# Side-chain preferences of a minibinder against a tetratricopeptide repeat protein

The starting design was an 88-residue minibinder that laid its first and third helices across a helical surface of a tetratricopeptide repeat protein from Chloroflexota. All structures and binding outcomes described here were computed, and none was measured.

Target sequence: MILRFLSAFYSGMKSLSSGFYFNWGMNYARWGQPAKALYYLNRAARLNTKGSRIYLQRGLLLLAMGQPESAVIDFNTAIDANPLYMEAYVNRSIVHTLAGRHEDAQNDIDQAVALGTDRVSLENRIAELRDQTE

Starting binder sequence: KPPRSPTDAALERMHDAFLALLAEAVANDWSDEEIERRARRAFTRILEDDAIEEDNDDDSKRLRRAIVEQMTRQALSGVRAIRRKLAQ

This is the structural model for those sequences.
């Protein structure tokens, strides 16, 4: 009984520390310091290994830093932690599209649509991104 | 000229202060107003200690105030979350 209370308390404090470092990682990203942003997002992830939002945001940071394959790994981790995380499927479909992995992209588009994303809207966004890269 | 971001040392002091404030607020059953007052005082002090002479321009002061308010909101939210968890 007392061990369960102490475990819940320390788990709660660890989760709050993870949120603290997550917000600081996001601050450094907003301030244009991606290396520091990544450092603090990594600390947040170590403190909450099932924090799907942390992995989504780290993936987005890595993509902005020109590391799309590292971003896909984080989107995979976000989806493993939350299989209903619509935004992670959307972003993974975008990276797959830009990499020419169209079957993988279509699978992620279908999953995002099944979770509530508008198909036409997502496909139009992908088409615009392909135009920008060509 | 863009404001200088806080040092890593200040960030660790703010993290320590953040956790101490959460523990104290729960232990003493502080009101939201008391939590906010103590949080603002602690975070303001840390950021002022971290500031250098070049950090006295209006943009730097505005950044420090914005950080203090962000962290104060996070501390209040954190106390509320711990209280809910312990009440269950």

At the centre of the interface, binder L11, M14, H15, F18 and M71 covered an aromatic patch formed by target F20, Y21 and W24. On one side, the binder's N-terminal loop rested against target W31, while binder D8 and E12 formed salt bridges with target K36 and R43. On the other, binder L19, I82 and L86 met a nonpolar stretch including target F5, M13 and L16. Each candidate was compared with the reference, meaning the best design up to that point, initially the starting design.

## Helix 1 and the polar margins

The first candidate combined H to Q at position 15 with L to Y at position 19, and was predicted to destabilize the complex greatly. In the reference, binder H15 hydrogen-bonded to target S17 and Y21 and lay against F20 and Y21, while binder L19 touched target M13. The candidate could not be placed reliably on the target, and neither mutation could be blamed individually.

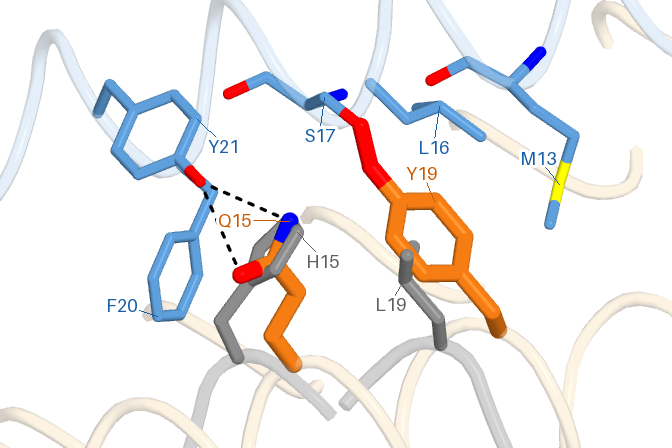
H to Q at position 15 and L to Y at position 19 near target M13, S17, F20 and Y21, with old side chains gray, new ones orange and target residues blue. Throughout, dashed lines are the polar contacts of just the one model drawn; some don't hold up in repeat predictions, and the text doesn't count them.

Modelling suggested that, with P to I at position 6 and H to Y at position 15, the binder lost much of its affinity. Binder P6 had nestled against target W24 and W31, with a backbone hydrogen bond to Y28. Both the loop and helix 1 had changed, and no dependable bound structure emerged to separate their effects.

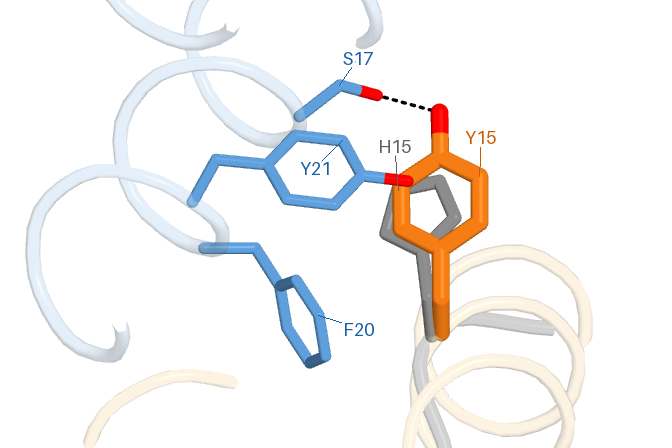
H to Y at position 15, beside target S17, F20 and Y21.

The predicted effect of D to S at position 8 on binding was essentially nil. Aspartate had formed a salt bridge with target K36 and a hydrogen bond with Y40, whereas serine only grazed Y40. Binder E12 also lost its hydrogen bond to target Y21. These polar contacts appeared dispensable, perhaps because water competes well for such groups. The reference kept D8.

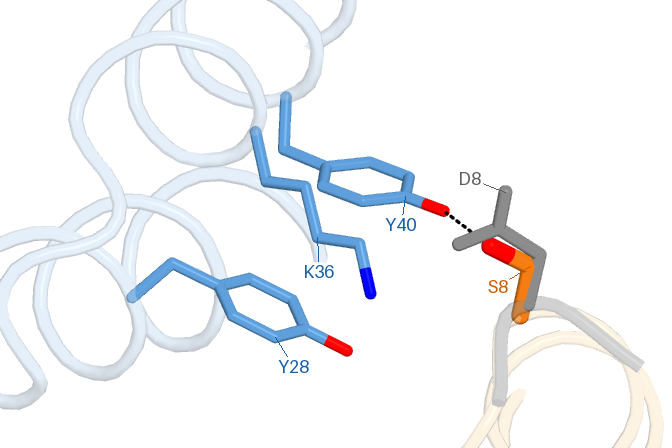
D to S at position 8, with target Y28, K36 and Y40.

With Q to Y at position 70, the modelled complex was less tight than the reference. This helix 3 glutamine had hydrogen-bonded to target N27, and tyrosine bonded to N23 instead. Binder L11 also exchanged target F20 and Y21 for Y28, and binder E12 lost its bond to Y21. The bulky ring may have fitted this polar margin less well than a flexible amide.

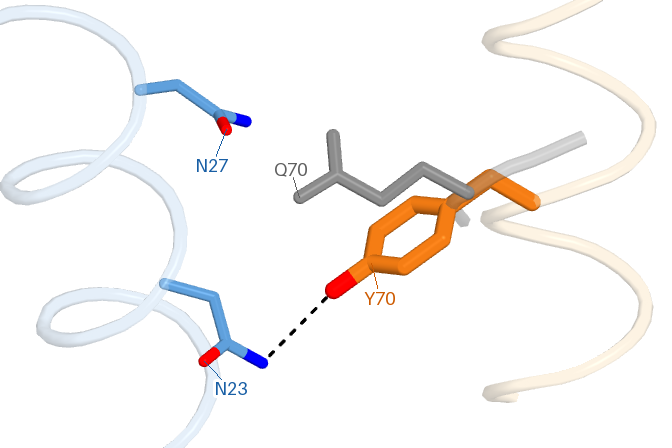
Q to Y at position 70, with target N23 and N27.

## The N-terminal loop and the aromatic patch

The candidate carrying P to T at position 6 probably bound far worse, according to the prediction. No reliable arrangement replaced the packing of proline on target W24 and W31. Proline restricts the backbone and offers a nonpolar ring to aromatic faces, so threonine may have cost both loop shape and packing.

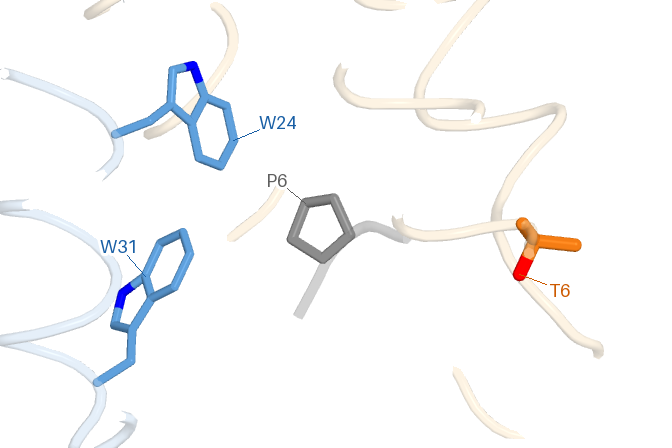
P to T at position 6, overlaid on the earlier design's pose, with target W24 and W31.

Mutating D to Q at position 8 strongly destabilized the computed complex, and the binder's placement became uncertain. Loss of the salt bridge to target K36 was an insufficient explanation, since serine had given it up without penalty. The longer glutamine may instead have been difficult to accommodate near target K36 and Y40.

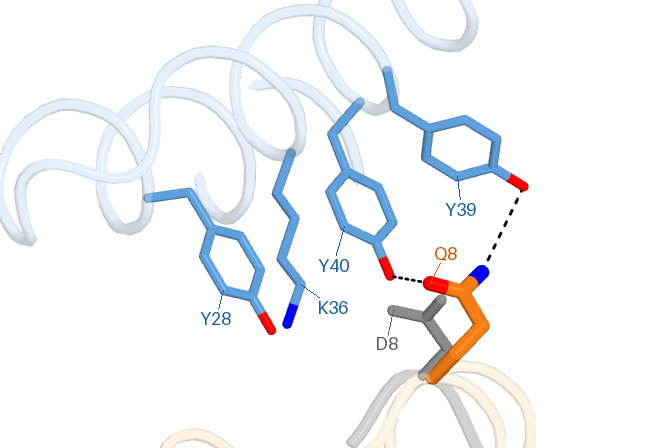
D to Q at position 8, with target Y28, K36, Y39 and Y40.

Upon H to M at position 15, the binder was predicted to suffer a large loss of affinity. Methionine still lay against target S17, F20 and Y21, but lacked histidine's hydrogen bonds, and binder L11 and E12 lost their contacts with Y21. Filling the space was apparently not enough at a site that suited a ring with polar nitrogens.

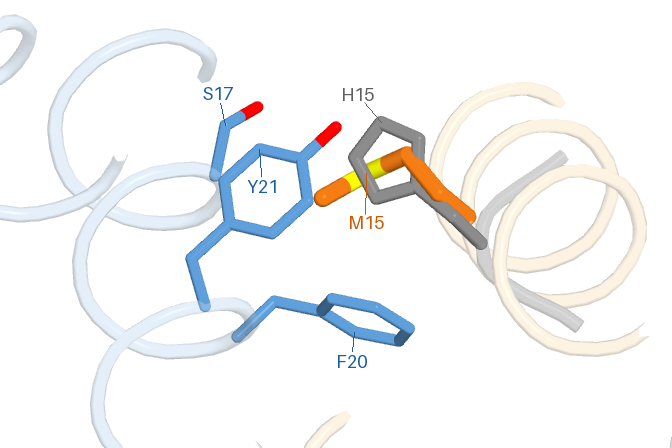
H to M at position 15, with target S17, F20 and Y21.

What L to S at position 11 did to predicted binding was reduce it sharply. Leucine had sat among target F20, Y21, W24 and Y40, and the candidate had no well-defined bound position. A small polar serine presumably left this aromatic hollow unfilled. The starting design remained the reference.

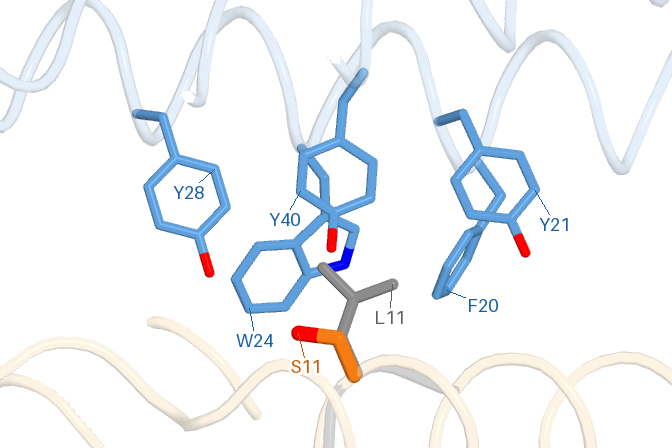
L to S at position 11, overlaid on the earlier design's pose, with target F20, Y21, W24 and Y40.

## Helix 1 along target F9, M13 and F20

With L to R at position 19, the modelled complex was tighter than the reference. Arginine lay against target M13 as leucine had, which its long aliphatic stem permits. Elsewhere, binder S5 and L11 gained contact with target Y28, and binder A23 with target F9, while binder P6 lost target W31 and binder L11 lost target F20 and Y21. A small resettling of the binder may have helped, although no single contact explained the gain. This candidate became the reference.

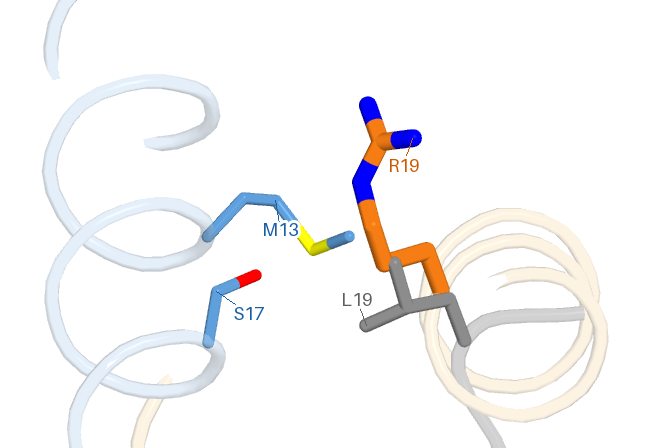
L to R at position 19, with target M13 and S17.

The candidate adding V to F at position 26 was expected to bind far worse. Both side chains touched target F9, but with phenylalanine the contacts of binder A23 with F9 and binder S5 with target Y28 disappeared, while binder I82 gained target G12. The larger ring may have pushed helix 1 out of its seat.

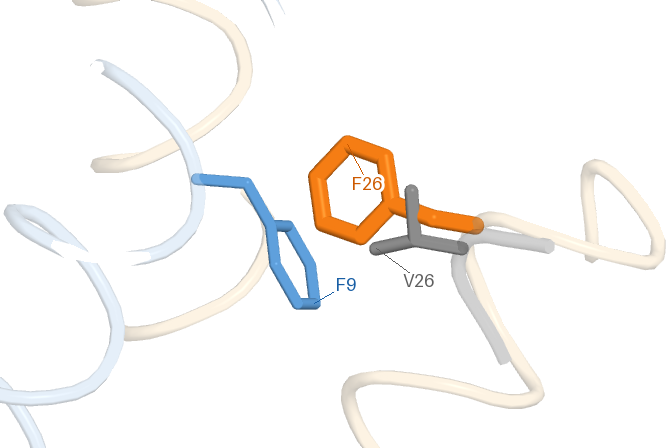
V to F at position 26, beside target F9.

The computed outcome of M to F at position 14 was a severely destabilized complex. Methionine had fitted against target F20 and W24, whereas the phenylalanine candidate yielded no trustworthy structure of the complex. A flexible chain can adapt to neighbouring rings in a way that a rigid ring perhaps could not.

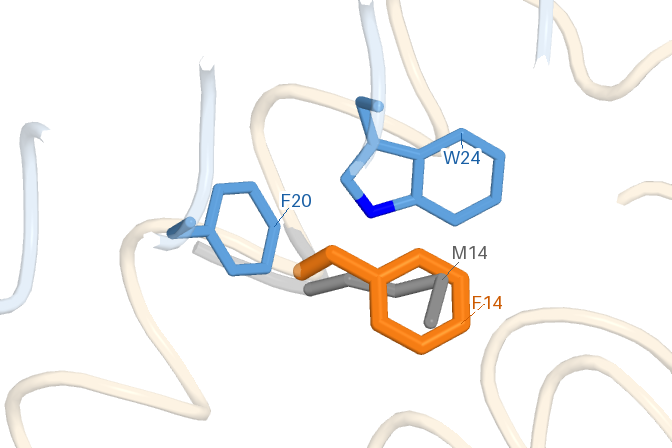
M to F at position 14, overlaid on the earlier design's pose, with target F20 and W24.

## The binder's loops

Modelling indicated that, with S to K at position 5 and R to L at position 19, the binder gained affinity. Serine had touched target Y28 and W31 and hydrogen-bonded to Q33, while lysine kept only W31. The restored leucine met target M13 and S17, and binder L11 returned from target Y28 to F20 and Y21.

This candidate became the reference. It differed from the starting design only by K5, yet outranked a design already preferred to the start, so the lysine appeared beneficial, possibly because a long cationic side chain suits a tryptophan face. K5 was not tested together with R19.

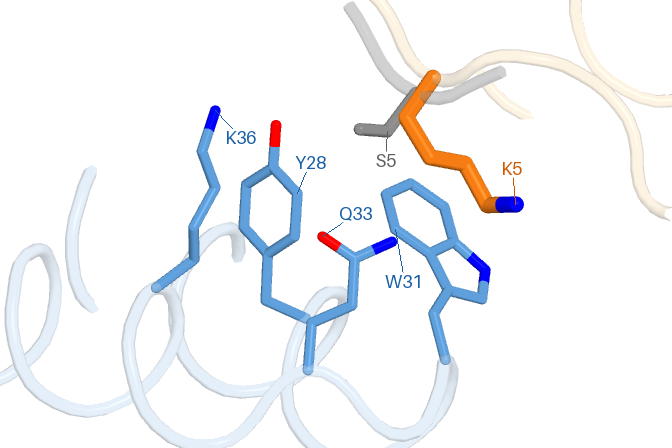
S to K at position 5, with target Y28, W31, Q33 and K36.

Changing I to T at position 52 did essentially nothing to predicted binding. Neither residue made lasting contact with the target from this loop, which was consistent with the indifferent result. The mutation was not carried forward.

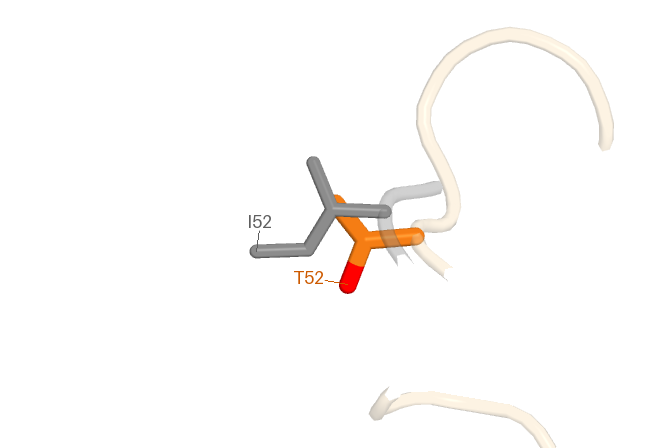
I to T at position 52, with no target residue near enough to be drawn.

The candidate with P to T at position 6, this time alongside K5, was predicted to bind far worse. Proline had rested on target W24 in the reference, and without it the binder again had no credible placement. The neighbouring lysine evidently did not compensate.

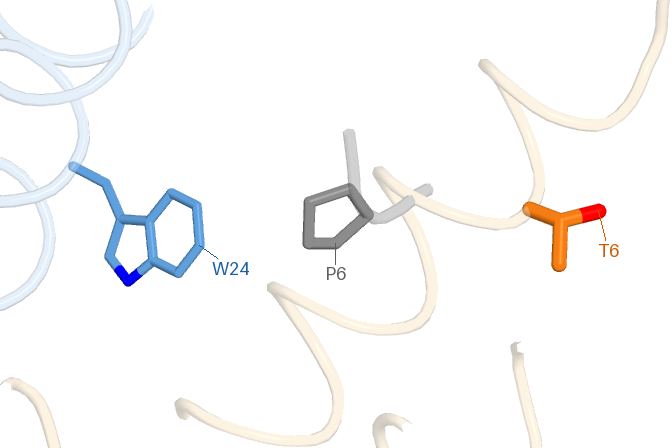
P to T at position 6, overlaid on the earlier design's pose, beside target W24.

## The centre of the interface

Mutating M to L at position 14 left the stability of the modelled complex about unchanged. Leucine preserved the packing on target F20 and W24, although binder L11 shifted from target F20 and Y21 to Y28. A nonaromatic, hydrophobic side chain of similar size thus seemed sufficient. The reference retained M14.

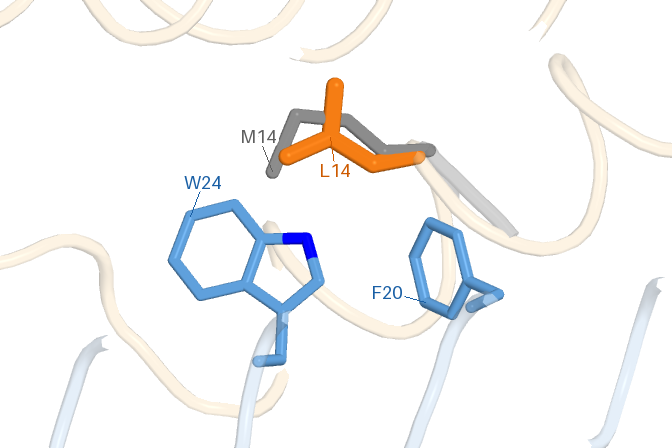
M to L at position 14, with target F20 and W24.

With M to Y at position 14 and H to R at position 15, the binder lost a great deal of computed affinity. The original pair had engaged target S17, F20, Y21 and W24, but the new contacts could not be assigned reliably. Earlier single mutations had shown both positions to be sensitive, so either or both could have been responsible.

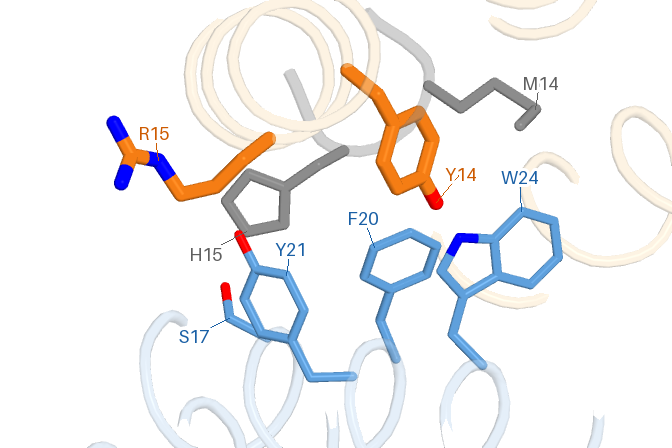
M to Y at position 14 and H to R at position 15, with target S17, F20, Y21 and W24.

## The flanks near target F9 and W31

The effect of I to L at position 82 was to improve predicted binding. Isoleucine on helix 3 had touched target F9, G12, M13 and L16, whereas leucine touched only F9 and G12, so the contacts alone did not explain the gain. Leucine branches farther from the backbone and generally favours helices, and either property may have helped. This candidate became the reference.

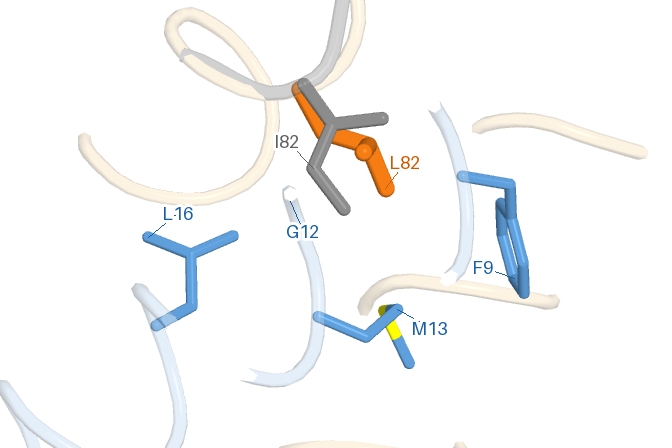
I to L at position 82, with target F9, G12, M13 and L16.

With K to D at position 5, the complex was predicted to be far less tight than the reference. Lysine had lain on target W31, while the aspartate candidate had no convincing bound arrangement. Because the small, neutral serine had been tolerated, negative charge beside the tryptophan ring was a likelier cause than shortness alone. K5 was retained.

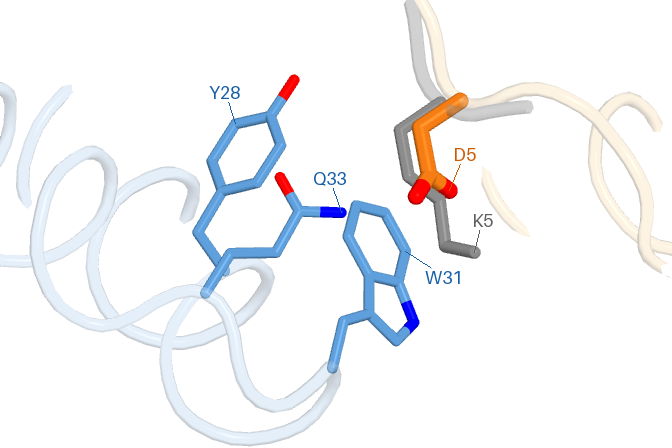
K to D at position 5, overlaid on the earlier design's pose, with target Y28, W31 and Q33.

## The interface as a whole

The best design overall carried S to K at position 5 and I to L at position 82, and its predicted binding ranked far above that of the start. Its interface was modelled with confidence, extending from binder K5 on target W31 to binder K85 and L86 around target A8.

Final binder sequence: KPPRKPTDAALERMHDAFLALLAEAVANDWSDEEIERRARRAFTRILEDDAIEEDNDDDSKRLRRAIVEQMTRQALSGVRALRRKLAQ

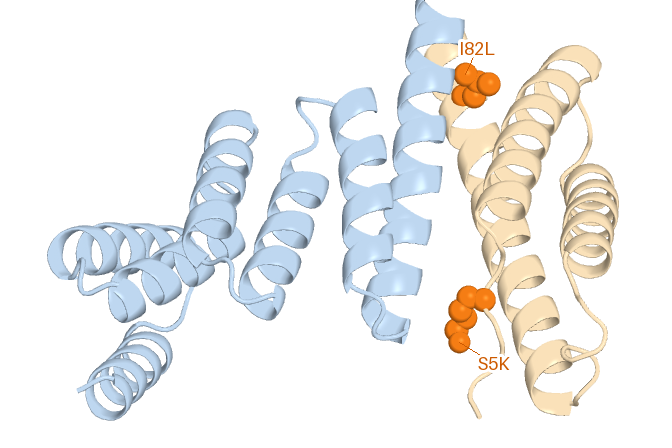
The whole final complex, with the target pale blue, the binder pale orange and side chains that differ from the start shown as orange spheres.

The predictions favoured a binder that covered target F20, Y21 and W24 with closely fitting side chains: proline at position 6, a hydrophobic leucine at 11, methionine or leucine at 14, and a hydrogen-bonding histidine at 15. Around this core they preferred lysine at binder position 5, glutamine over tyrosine at 70, and leucine over isoleucine at 82. Position 8 accepted a short aspartate or serine, and position 19 accepted leucine or arginine against target M13, with arginine ahead when position 5 was serine. The changes to avoid, on these predictions, were aspartate at 5, threonine at 6, glutamine at 8, a small polar residue at 11, a bulky aromatic ring at 14 or 26, and loss of the histidine at 15.